# Designing a nanobody against an Actinomycetes toxin

The target is a toxin from Actinomycetes, possibly a single domain of it.

Target sequence: MAMTWADSAGEHDIPQDEALYAMLYAHALYDDFEDPRPGHDTSPRLYIGPSRFGTLEVMVNITPPGDVRVFHVMRLRETTRTTVGYEEKL

Starting nanobody, numbered sequentially along the chain: QVQLQESGGGLVQPGGSLRLSCAASGFSLGDYPMSWVRQAPGEGREWVSAIFPGGEFTYYADSVKGRFTIARDNVKNTLYLLMDSLKSDDTAVYYCARPERDELTGRNYPIWGQGTQVTVSS

Backbone model:
Amino acid sequence: MAMTWADSAGEHDIPQDEALYAMLYAHALYDDFEDPRPGHDTSPRLYIGPSRFGTLEVMVNITPPGDVRVFHVMRLRETTRTTVGYEEKL
Amino acid sequence: QVQLQESGGGLVQPGGSLRLSCAASGFSLGDYPMSWVRQAPGEGREWVSAIFPGGEFTYYADSVKGRFTIARDNVKNTLYLLMDSLKSDDTAVYYCARPERDELTGRNYPIWGQGTQVTVSS
């Protein structure tokens, strides 16, 4: 099952390979950080991870039995960090 | 001790096929996101494929999509890359990679084995 990418994942001009790196080497991963989006039974998953563009937030929909759709990629926002309680360990 | 050992590379003609293997020891391969990374001489590293735990969802770079297949066997603790329709641009050393945590910073970075050479030439 290949990972798919929504058009919205490209809105902030972060290349897919940078988003992949952020997910592979994520500093943190959060399920249930927000309510399920329309058409989904489960909350999206948030990855917070490194990239050449700084720390990224990457959001995915996971539909069992393993379909994954990346729908949001951008530099980590303060609102996101605060919402999930992410603390940078530097 | 965590170790990764790549094998299965070789010389093939364009249009040929190879299967790369990555034997993992010191950890359970199914617990980590695993990836294949390639590097040609004088070039940067390219993540060409990855497989994530908890559902086995996969990534392929556009350059290999439809031609390469990543798979893992958690019983044998081995990662595979099945490469079809090989092109000269696929010539590189291929590594399997796992994230490793730096306990001081809490950041993850790639670790990999010694690599296996794939050469596609007529």
């Amino acid at each position: 099952m290949a990972m798919t990418w929504a058009d919205s994942a490209g809105e902030h001009d972060i290349p897919q390979d940078e988003a992949l790196y952020a997910m592979l080497y994520a500093h943190a991963l959060y399920d249930d950080f927000e309510d399920p989006r329309p058409g989904h039974d489960t909350s999206p998953r948030l990855y917070i991870g490194p990239s050449r563009f700084g720390t990224l937030e990457v959001m995915v929909n996971i539909t069992p039995p393993g379909d994954v759709r990346v729908f949001h990629v951008m530099r980590l926002r303060e609102t996101t960090r605060t919402t999930v309680g992410y603390e940078e360990k530097l | 001790q965590v170790q990764l050992q790549e094998s299965g590379g070789g010389l093939v003609q364009p249009g040929g096929s190879l299967r790369l293997s990555c034997a993992a020891s010191g950890f359970s391969l199914g617990d980590y996101p695993m990836s294949w990374v390639r590097q040609a001489p004088g070039e940067g590293r390219e993540w060409v494929s990855a497989i994530f735990p908890g559902g086995e969802f996969t990534y392929y770079a556009d350059s290999v999509k439809g031609r390469f297949t990543i798979a893992r066997d958690n019983v044998k603790n081995t990662l595979y890359l099945l490469m079809d329709s090989l092109k000269s641009d696929d010539t590189a050393v291929y590594y399997c990679a796992r994230p490793e945590r730096d306990e001081l910073t809490g950041r993850n970075y790639p670790i990999w084995g010694q690599g296996t050479q794939v050469t596609v030439s007529s």

All structures and outcomes here come from computational prediction rather than measurement, so real binding may differ.

## Variant 1

Q: What happens when N108V replaces a polar side chain in the binder's CDR3 loop with a hydrophobic one?

A: Predicted binding is much weaker. Binder Asn108 rests against target Tyr25 and hydrogen-bonds to the backbone of target Ala26, whereas the variant has no reliable bound position. Valine's side chain cannot make that bond, which may matter in this sequence. The starting design remains the parent sequence, the best so far and the basis for the next variant.

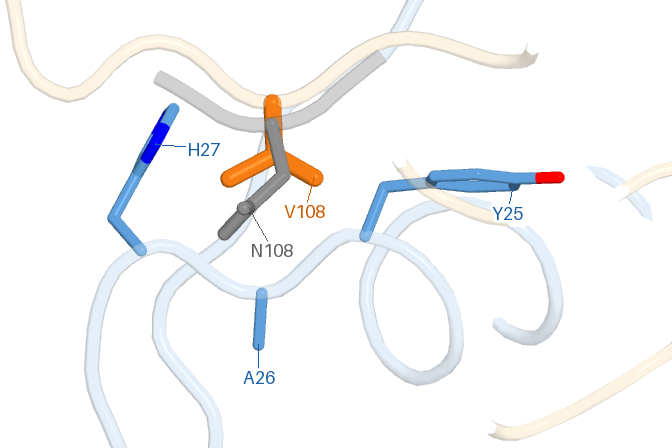
N108V beside target Tyr25, Ala26 and His27, with the old side chain gray, the new one orange and target residues blue. Only one of the repeated predictions is pictured each time, with dashes for its possible hydrogen bonds; the text counts only contacts that most of the models share.

## Variant 2

Q: How does F52W+L104E fare, with a larger ring in CDR2 and a new acid in CDR3?

A: The pair weakens predicted binding and is dropped. Binder Phe52 contacts target Met3, Leu20, Met23 and Leu24, and Trp52 keeps all but Met23. Binder Thr58 loses its backbone-to-backbone hydrogen bond with target Met1, and binder Tyr59 leaves target Trp5. Binder position 104 has no consistent contact before or after. This result alone cannot separate the mutations.

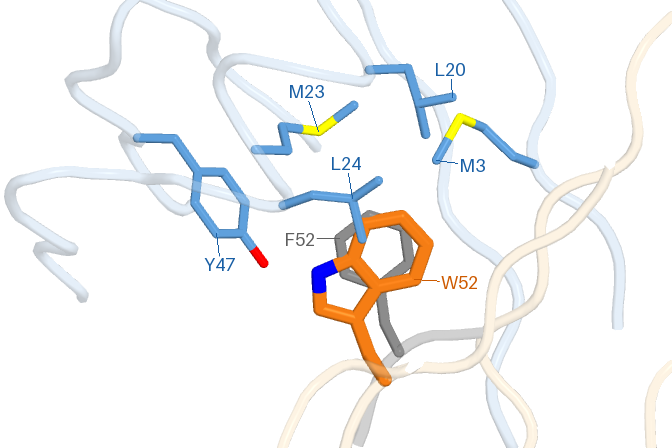
F52W among target Met3, Leu20, Met23, Leu24 and Tyr47.

## Variant 3

Q: What does L104E do by itself?

A: It makes predicted binding far weaker, so the parent sequence stays. The complex becomes uncertain, and contacts do not explain why, since binder Leu104 has no consistent partner. The comparison suggests that L104E is the harmful part of variant 2.

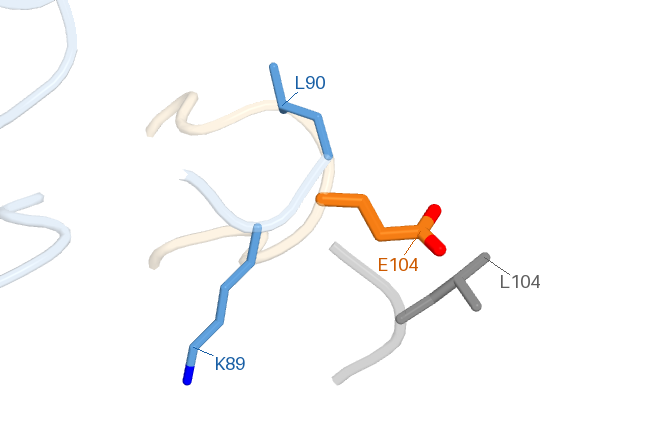
L104E overlaid on the parent sequence's pose, with target Lys89 and Leu90.

## Variant 4

Q: F57S+R101W removes an aromatic ring from CDR2 and adds one to CDR3. What follows?

A: Much weaker binding is predicted, and neither mutation is kept. In the parent sequence, Phe57 lies against target Met3 and Val68, while binder Arg101 sits near the likewise positive target Lys89. The variant cannot be placed reliably. Losing the phenyl ring may outweigh any relief of charge repulsion, though the bulky tryptophan could also be responsible.

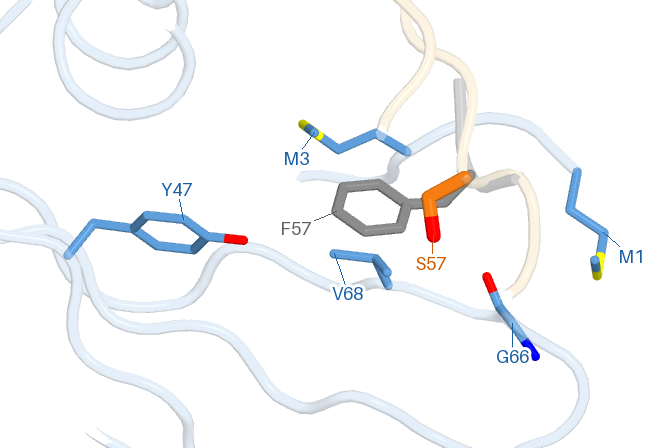
F57S overlaid on the parent sequence's pose, with target Met1, Met3, Tyr47, Gly66 and Val68.

## Variant 5

Q: What is the effect of M34V+N108V, which puts valine in both CDR1 and CDR3?

A: Predicted binding is stronger, and this becomes the parent sequence. Binder Val108 gives up the hydrogen bond to target Ala26 but meets the rings of target Tyr25 and His27, a suitable setting for a compact hydrophobic group. Binder Phe57 gains target Met23, and binder Arg101 hydrogen-bonds to the backbone of target His27. Meanwhile, binder Arg107 loses target His27 and its salt bridge to target Glu88, and binder Tyr59 loses target Trp5.

Binder position 34 makes no consistent target contact with either side chain. Given variant 1, Val34 may act indirectly, adjusting the loops so that Val108 fits.

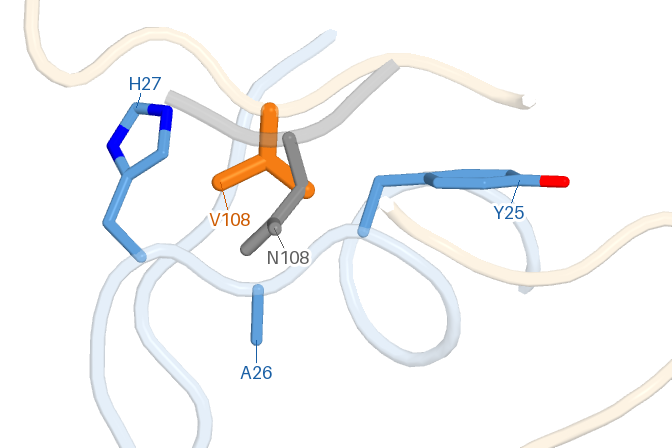
N108V with target Tyr25, Ala26 and His27.

## Variant 6

Q: How does the binder respond to A50G+Y109H, in CDR2 and CDR3?

A: Its predicted binding becomes much weaker, and the pair is set aside. Binder Ala50 touches target Leu24 and binder Tyr109 only grazes target Tyr25; after mutation, no dependable complex emerges. A missing methyl group, a looser backbone or the more polar histidine could each contribute.

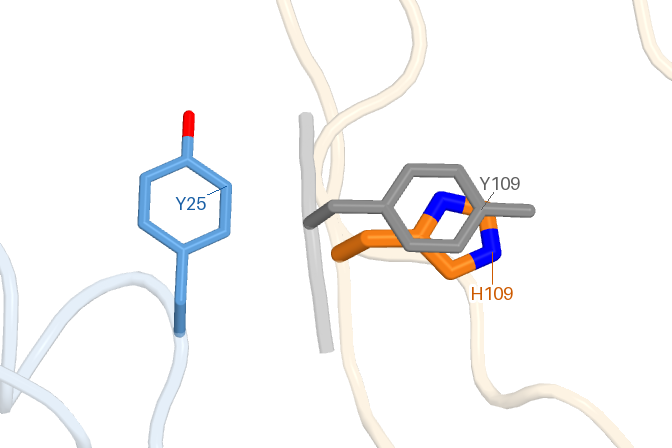
Y109H overlaid on the parent sequence's pose, near target Tyr25.

## Variant 7

Q: What if F57D introduces a negative charge into CDR2?

A: Binding is predicted to be far weaker, so Phe57 stays. That binder ring covers target Met3, Met23 and Val68, while the aspartate variant finds no convincing placement. A short, charged side chain probably cannot repay the cost of shedding water against this hydrophobic patch.

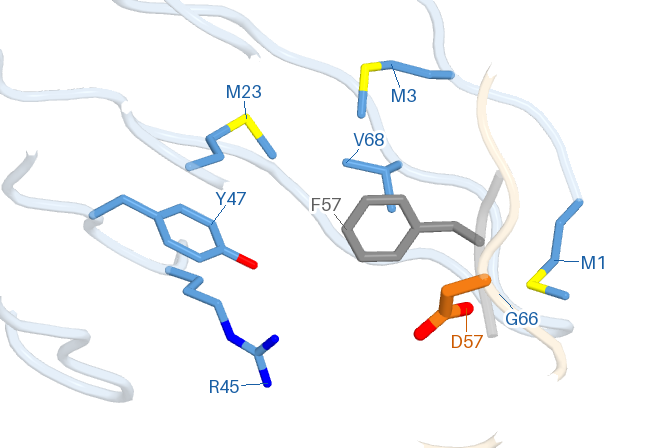
F57D amid target residues including Met3, Met23, Arg45, Tyr47 and Val68.

## Variant 8

Q: V108N restores the original CDR3 residue while retaining binder Val34. How does it compare?

A: Predicted binding is weaker than for the parent sequence, which keeps Val108. Binder Asn108 recovers its hydrogen bond to target Ala26 but loses target His27. Binder Trp47 and Arg101 lose their hydrogen bonds to target Tyr25 and His27, respectively, although Trp47 gains target Leu20 and binder Arg107 regains His27. Together with variant 1, this suggests that the benefit in variant 5 depends on both valines.

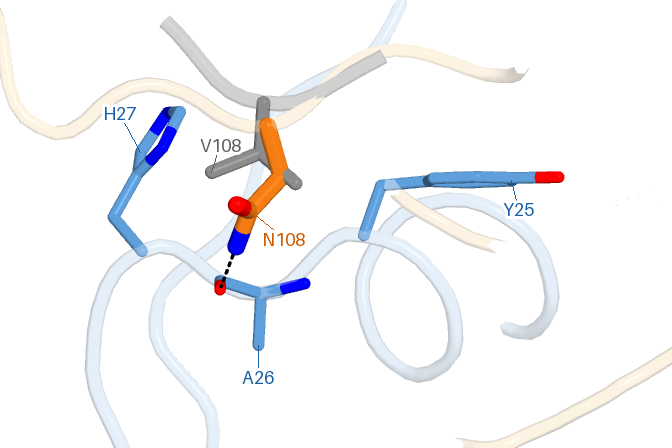
V108N next to target Tyr25, Ala26 and His27.

## Variant 9

Q: What comes of V34M+V108Y, returning methionine to CDR1 and placing a ring in CDR3?

A: The result is much weaker predicted binding, and both mutations are discarded. Binder Val108's fit against target Tyr25 and His27 gives way to an uncertain complex. Tyrosine may be too large, but restoring Met34 alone is already damaging, as variant 1 shows.

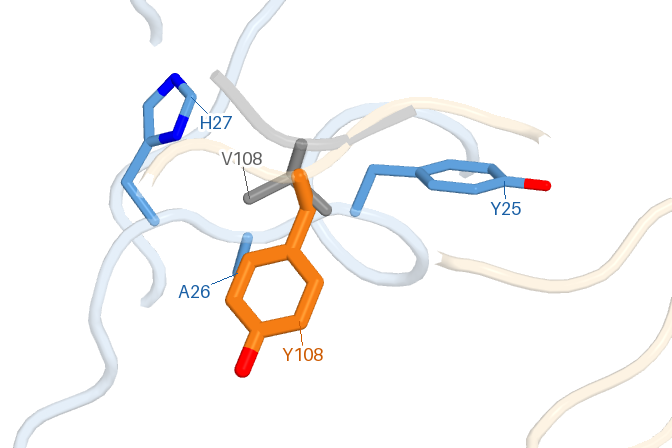
V108Y alongside target Tyr25, Ala26 and His27.

## Variant 10

Q: How does F57L fare, keeping this CDR2 position hydrophobic but without a ring?

A: Leucine gives weaker predicted binding and is not adopted. Binder Leu57 still meets target Met3 and Val68 but no longer Met23, and binder Tyr59 loses target Met3. Hydrophobicity seems to do part of the job, with the ring's reach supplying more.

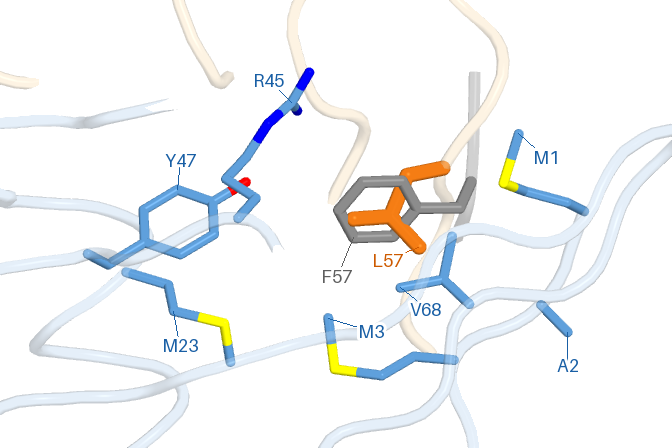
F57L with target residues including Met3, Met23, Tyr47 and Val68.

## Variant 11

Q: What about F57I, which uses an isomer of leucine?

A: Here predicted binding is much weaker, and Phe57 remains. Binder Ile57 keeps target Val68 but trades Met3 and Met23 for Tyr47 and Ile62. Binder Pro53 gains target Met23 and Leu24, binder Trp47 exchanges target Tyr25 for Leu20, and binder Ala50 loses target Leu24. Branching close to the backbone may push the interface into a less favorable arrangement.

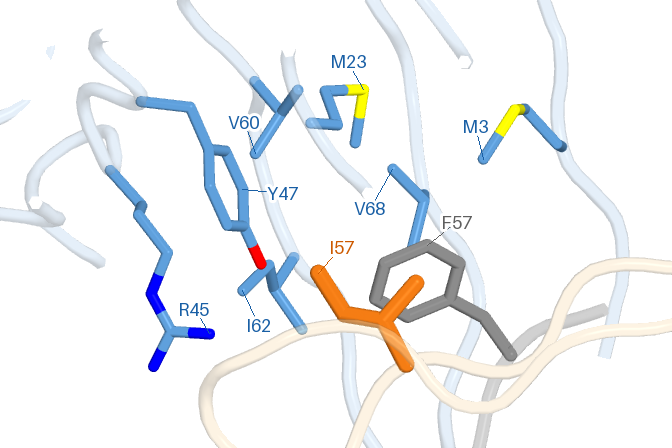
F57I with target residues including Met3, Met23, Tyr47, Ile62 and Val68.

## Variant 12

Q: P33G swaps a rigid CDR1 residue for a flexible one. What is expected?

A: Far weaker binding is expected, leaving the parent sequence unchanged. Binder Pro33 presses against target Leu24, which Gly33 only brushes. Binder Pro53 picks up target Leu24 and Tyr47, but binder Phe57 loses target Met23, and hydrogen bonds from binder Trp47 to target Tyr25 and binder Thr58 to target Met1 disappear. Proline probably provides both nonpolar surface and loop shape.

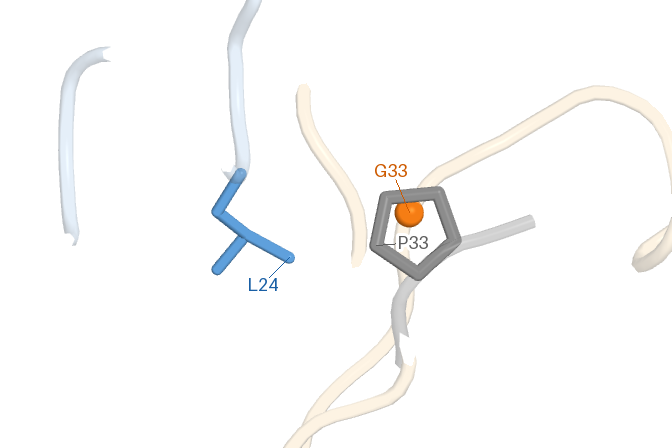
P33G beside target Leu24.

## Variant 13

Q: What do the neighboring CDR2 mutations E56V+F57Y do?

A: They greatly weaken predicted binding and are dropped. Binder Glu56 only skims target Met1, while binder Phe57 lies on target Met3, Met23 and Val68; the variant's placement is unreliable. Tyrosine's hydroxyl may suit that nonpolar patch poorly, but its effect cannot be separated from the loss of glutamate.

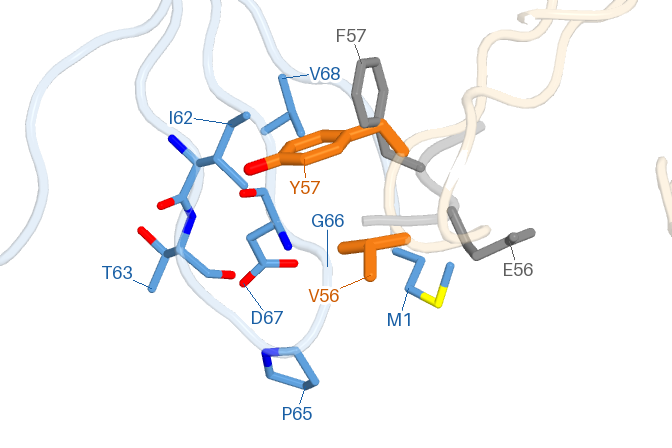
E56V+F57Y overlaid on the parent sequence's pose, with target residues including Met1, Ile62, Gly66 and Val68.

## Variant 14

Q: F52Y+Y59M adds a hydroxyl at one CDR2 position and removes a ring at another. How does it fare?

A: Predicted binding falls to a much weaker level, so the parent sequence stands. Binder Phe52 and Tyr59 share target Met3 and Leu20, with Phe52 also reaching target Met23 and Leu24. The variant yields no trustworthy complex. A buried hydroxyl or the loss of a flat ring could be responsible.

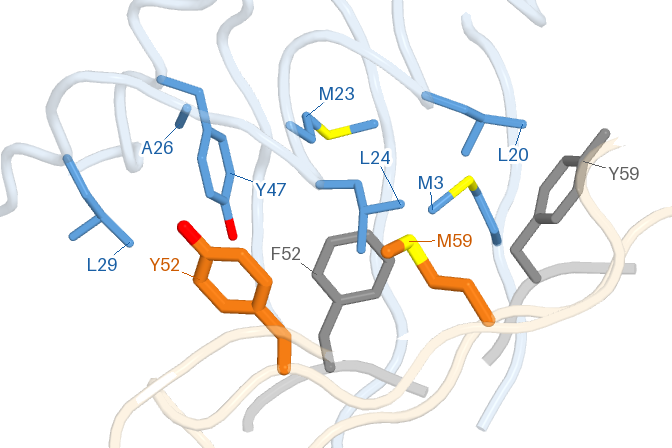
F52Y+Y59M with target residues including Met3, Leu20, Met23 and Leu24.

## Variant 15

Q: What happens when F52W is the only mutation made to the parent sequence?

A: Stronger binding is predicted, making this the new parent sequence. Like phenylalanine, binder Trp52 contacts target Met3, Leu20, Met23 and Leu24, and its larger ring may fill that patch better. Binder Glu56 gains a salt bridge with target Arg45, binder Phe57 reaches target Ile62, and binder Thr105 meets target Leu90.

These gains apparently offset binder Ala50 leaving target Leu24 and binder Thr58 losing its backbone hydrogen bonds to target Met1 and Met3. The result also fits the idea that L104E is the liability in variant 2, although the backgrounds differ.

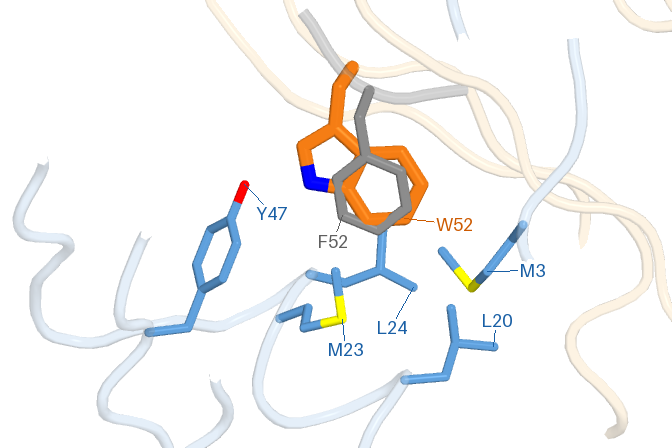
F52W surrounded by target Met3, Leu20, Met23, Leu24 and Tyr47.

## Variant 16

Q: How does E56Y+T58L, on either side of binder Phe57, affect the design?

A: It leaves predicted binding much weaker and is not carried forward. Binder Glu56's salt bridge to target Arg45 gives way to glancing tyrosine contacts. Binder Leu58 engages more than the lightly touching threonine, meeting target Met1 and forming a backbone hydrogen bond with target Met3. However, binder Thr105 loses target Leu90 and binder Pro110 loses target Tyr21. The missing charge pair is a plausible cause, though neither mutation is tested alone.

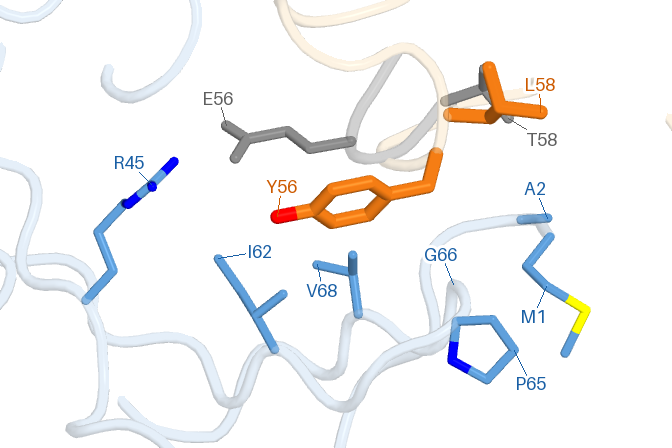
E56Y+T58L with target residues including Met1, Arg45, Ile62 and Val68.

## Variant 17

Q: What results from W52F+V108W, which takes tryptophan out of CDR2 and puts one in CDR3?

A: Binding is predicted to be much weaker, and the parent sequence is retained. Binder Trp52 covers the patch around target Leu20 and Met23, and binder Val108 adjoins target Tyr25 and His27, but the variant has no clear bound arrangement. W52F undoes an earlier gain, and Trp108 may also crowd the target's rings.

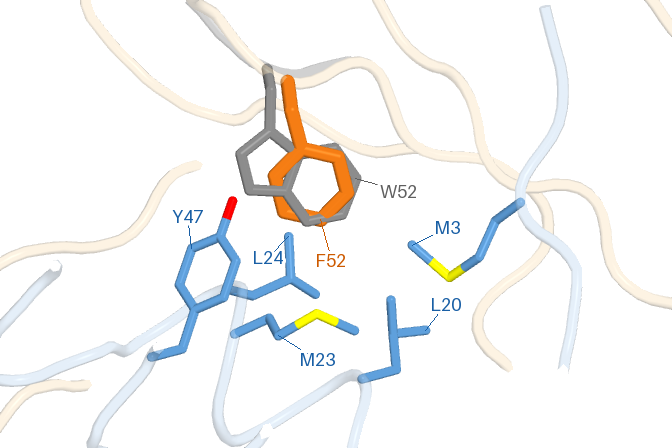
W52F among target Met3, Leu20, Met23, Leu24 and Tyr47.

## Variant 18

Q: What does P99L do near the start of CDR3?

A: It gives far weaker predicted binding, so proline stays. Binder Pro99 sits against target Tyr25, whereas the leucine variant cannot be positioned with confidence. Proline often pairs well with aromatic rings, and its constrained backbone may also help shape this loop.

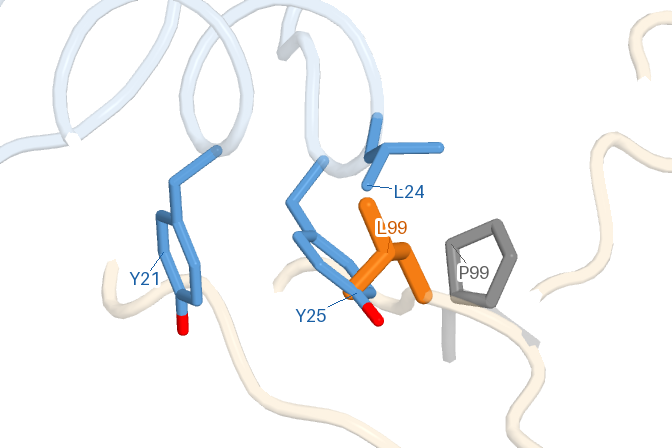
P99L overlaid on the parent sequence's pose, with target Tyr21, Leu24 and Tyr25.

## What this target wants from a binder

The best design is variant 15, which carries M34V+F52W+N108V and has much stronger predicted binding than the starting nanobody.

Final sequence: QVQLQESGGGLVQPGGSLRLSCAASGFSLGDYPVSWVRQAPGEGREWVSAIWPGGEFTYYADSVKGRFTIARDNVKNTLYLLMDSLKSDDTAVYYCARPERDELTGRVYPIWGQGTQVTVSS

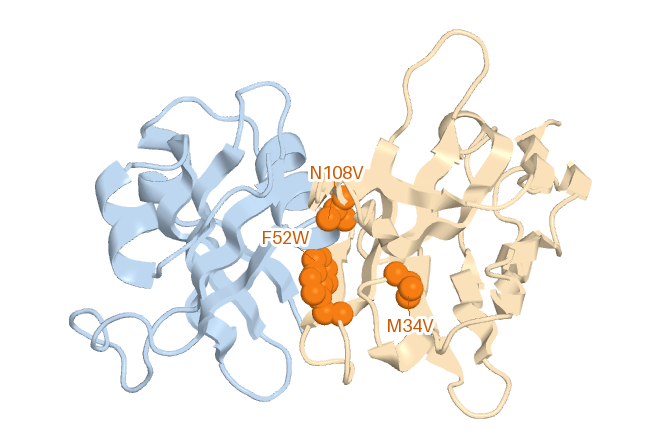
The whole final complex, with the target pale blue, the binder pale orange and the side chains of M34V+F52W+N108V as orange spheres.

The predictions favor broad hydrophobic coverage of target Met3 and the helix spanning Leu20 to Tyr25. Binder aromatics supply much of it: Trp52 at the center, Tyr59 over target Met3 and Leu20, and Phe57 extending to target Ile62 and Val68. Phenylalanine outperforms leucine, isoleucine and aspartate at binder position 57. The binder's framework Trp47, never varied here, contacts target Tyr21, Leu24 and Tyr25.

Around this core, the predictions favor compact or rigid binder residues: Pro33 on target Leu24, Pro99 and the unvaried Pro110 on target Tyr25, and Val108 against target Tyr25 and His27, provided binder Val34 accompanies it. An acid at binder position 56 appears to suit target Arg45.

They disfavor shrinking or charging binder position 57, replacing binder Pro33 with glycine or Pro99 with leucine, and placing glutamate at binder position 104. Added hydroxyls at binder positions 52 and 57 and large rings at 108 also look unfavorable, though that evidence comes only from paired mutations.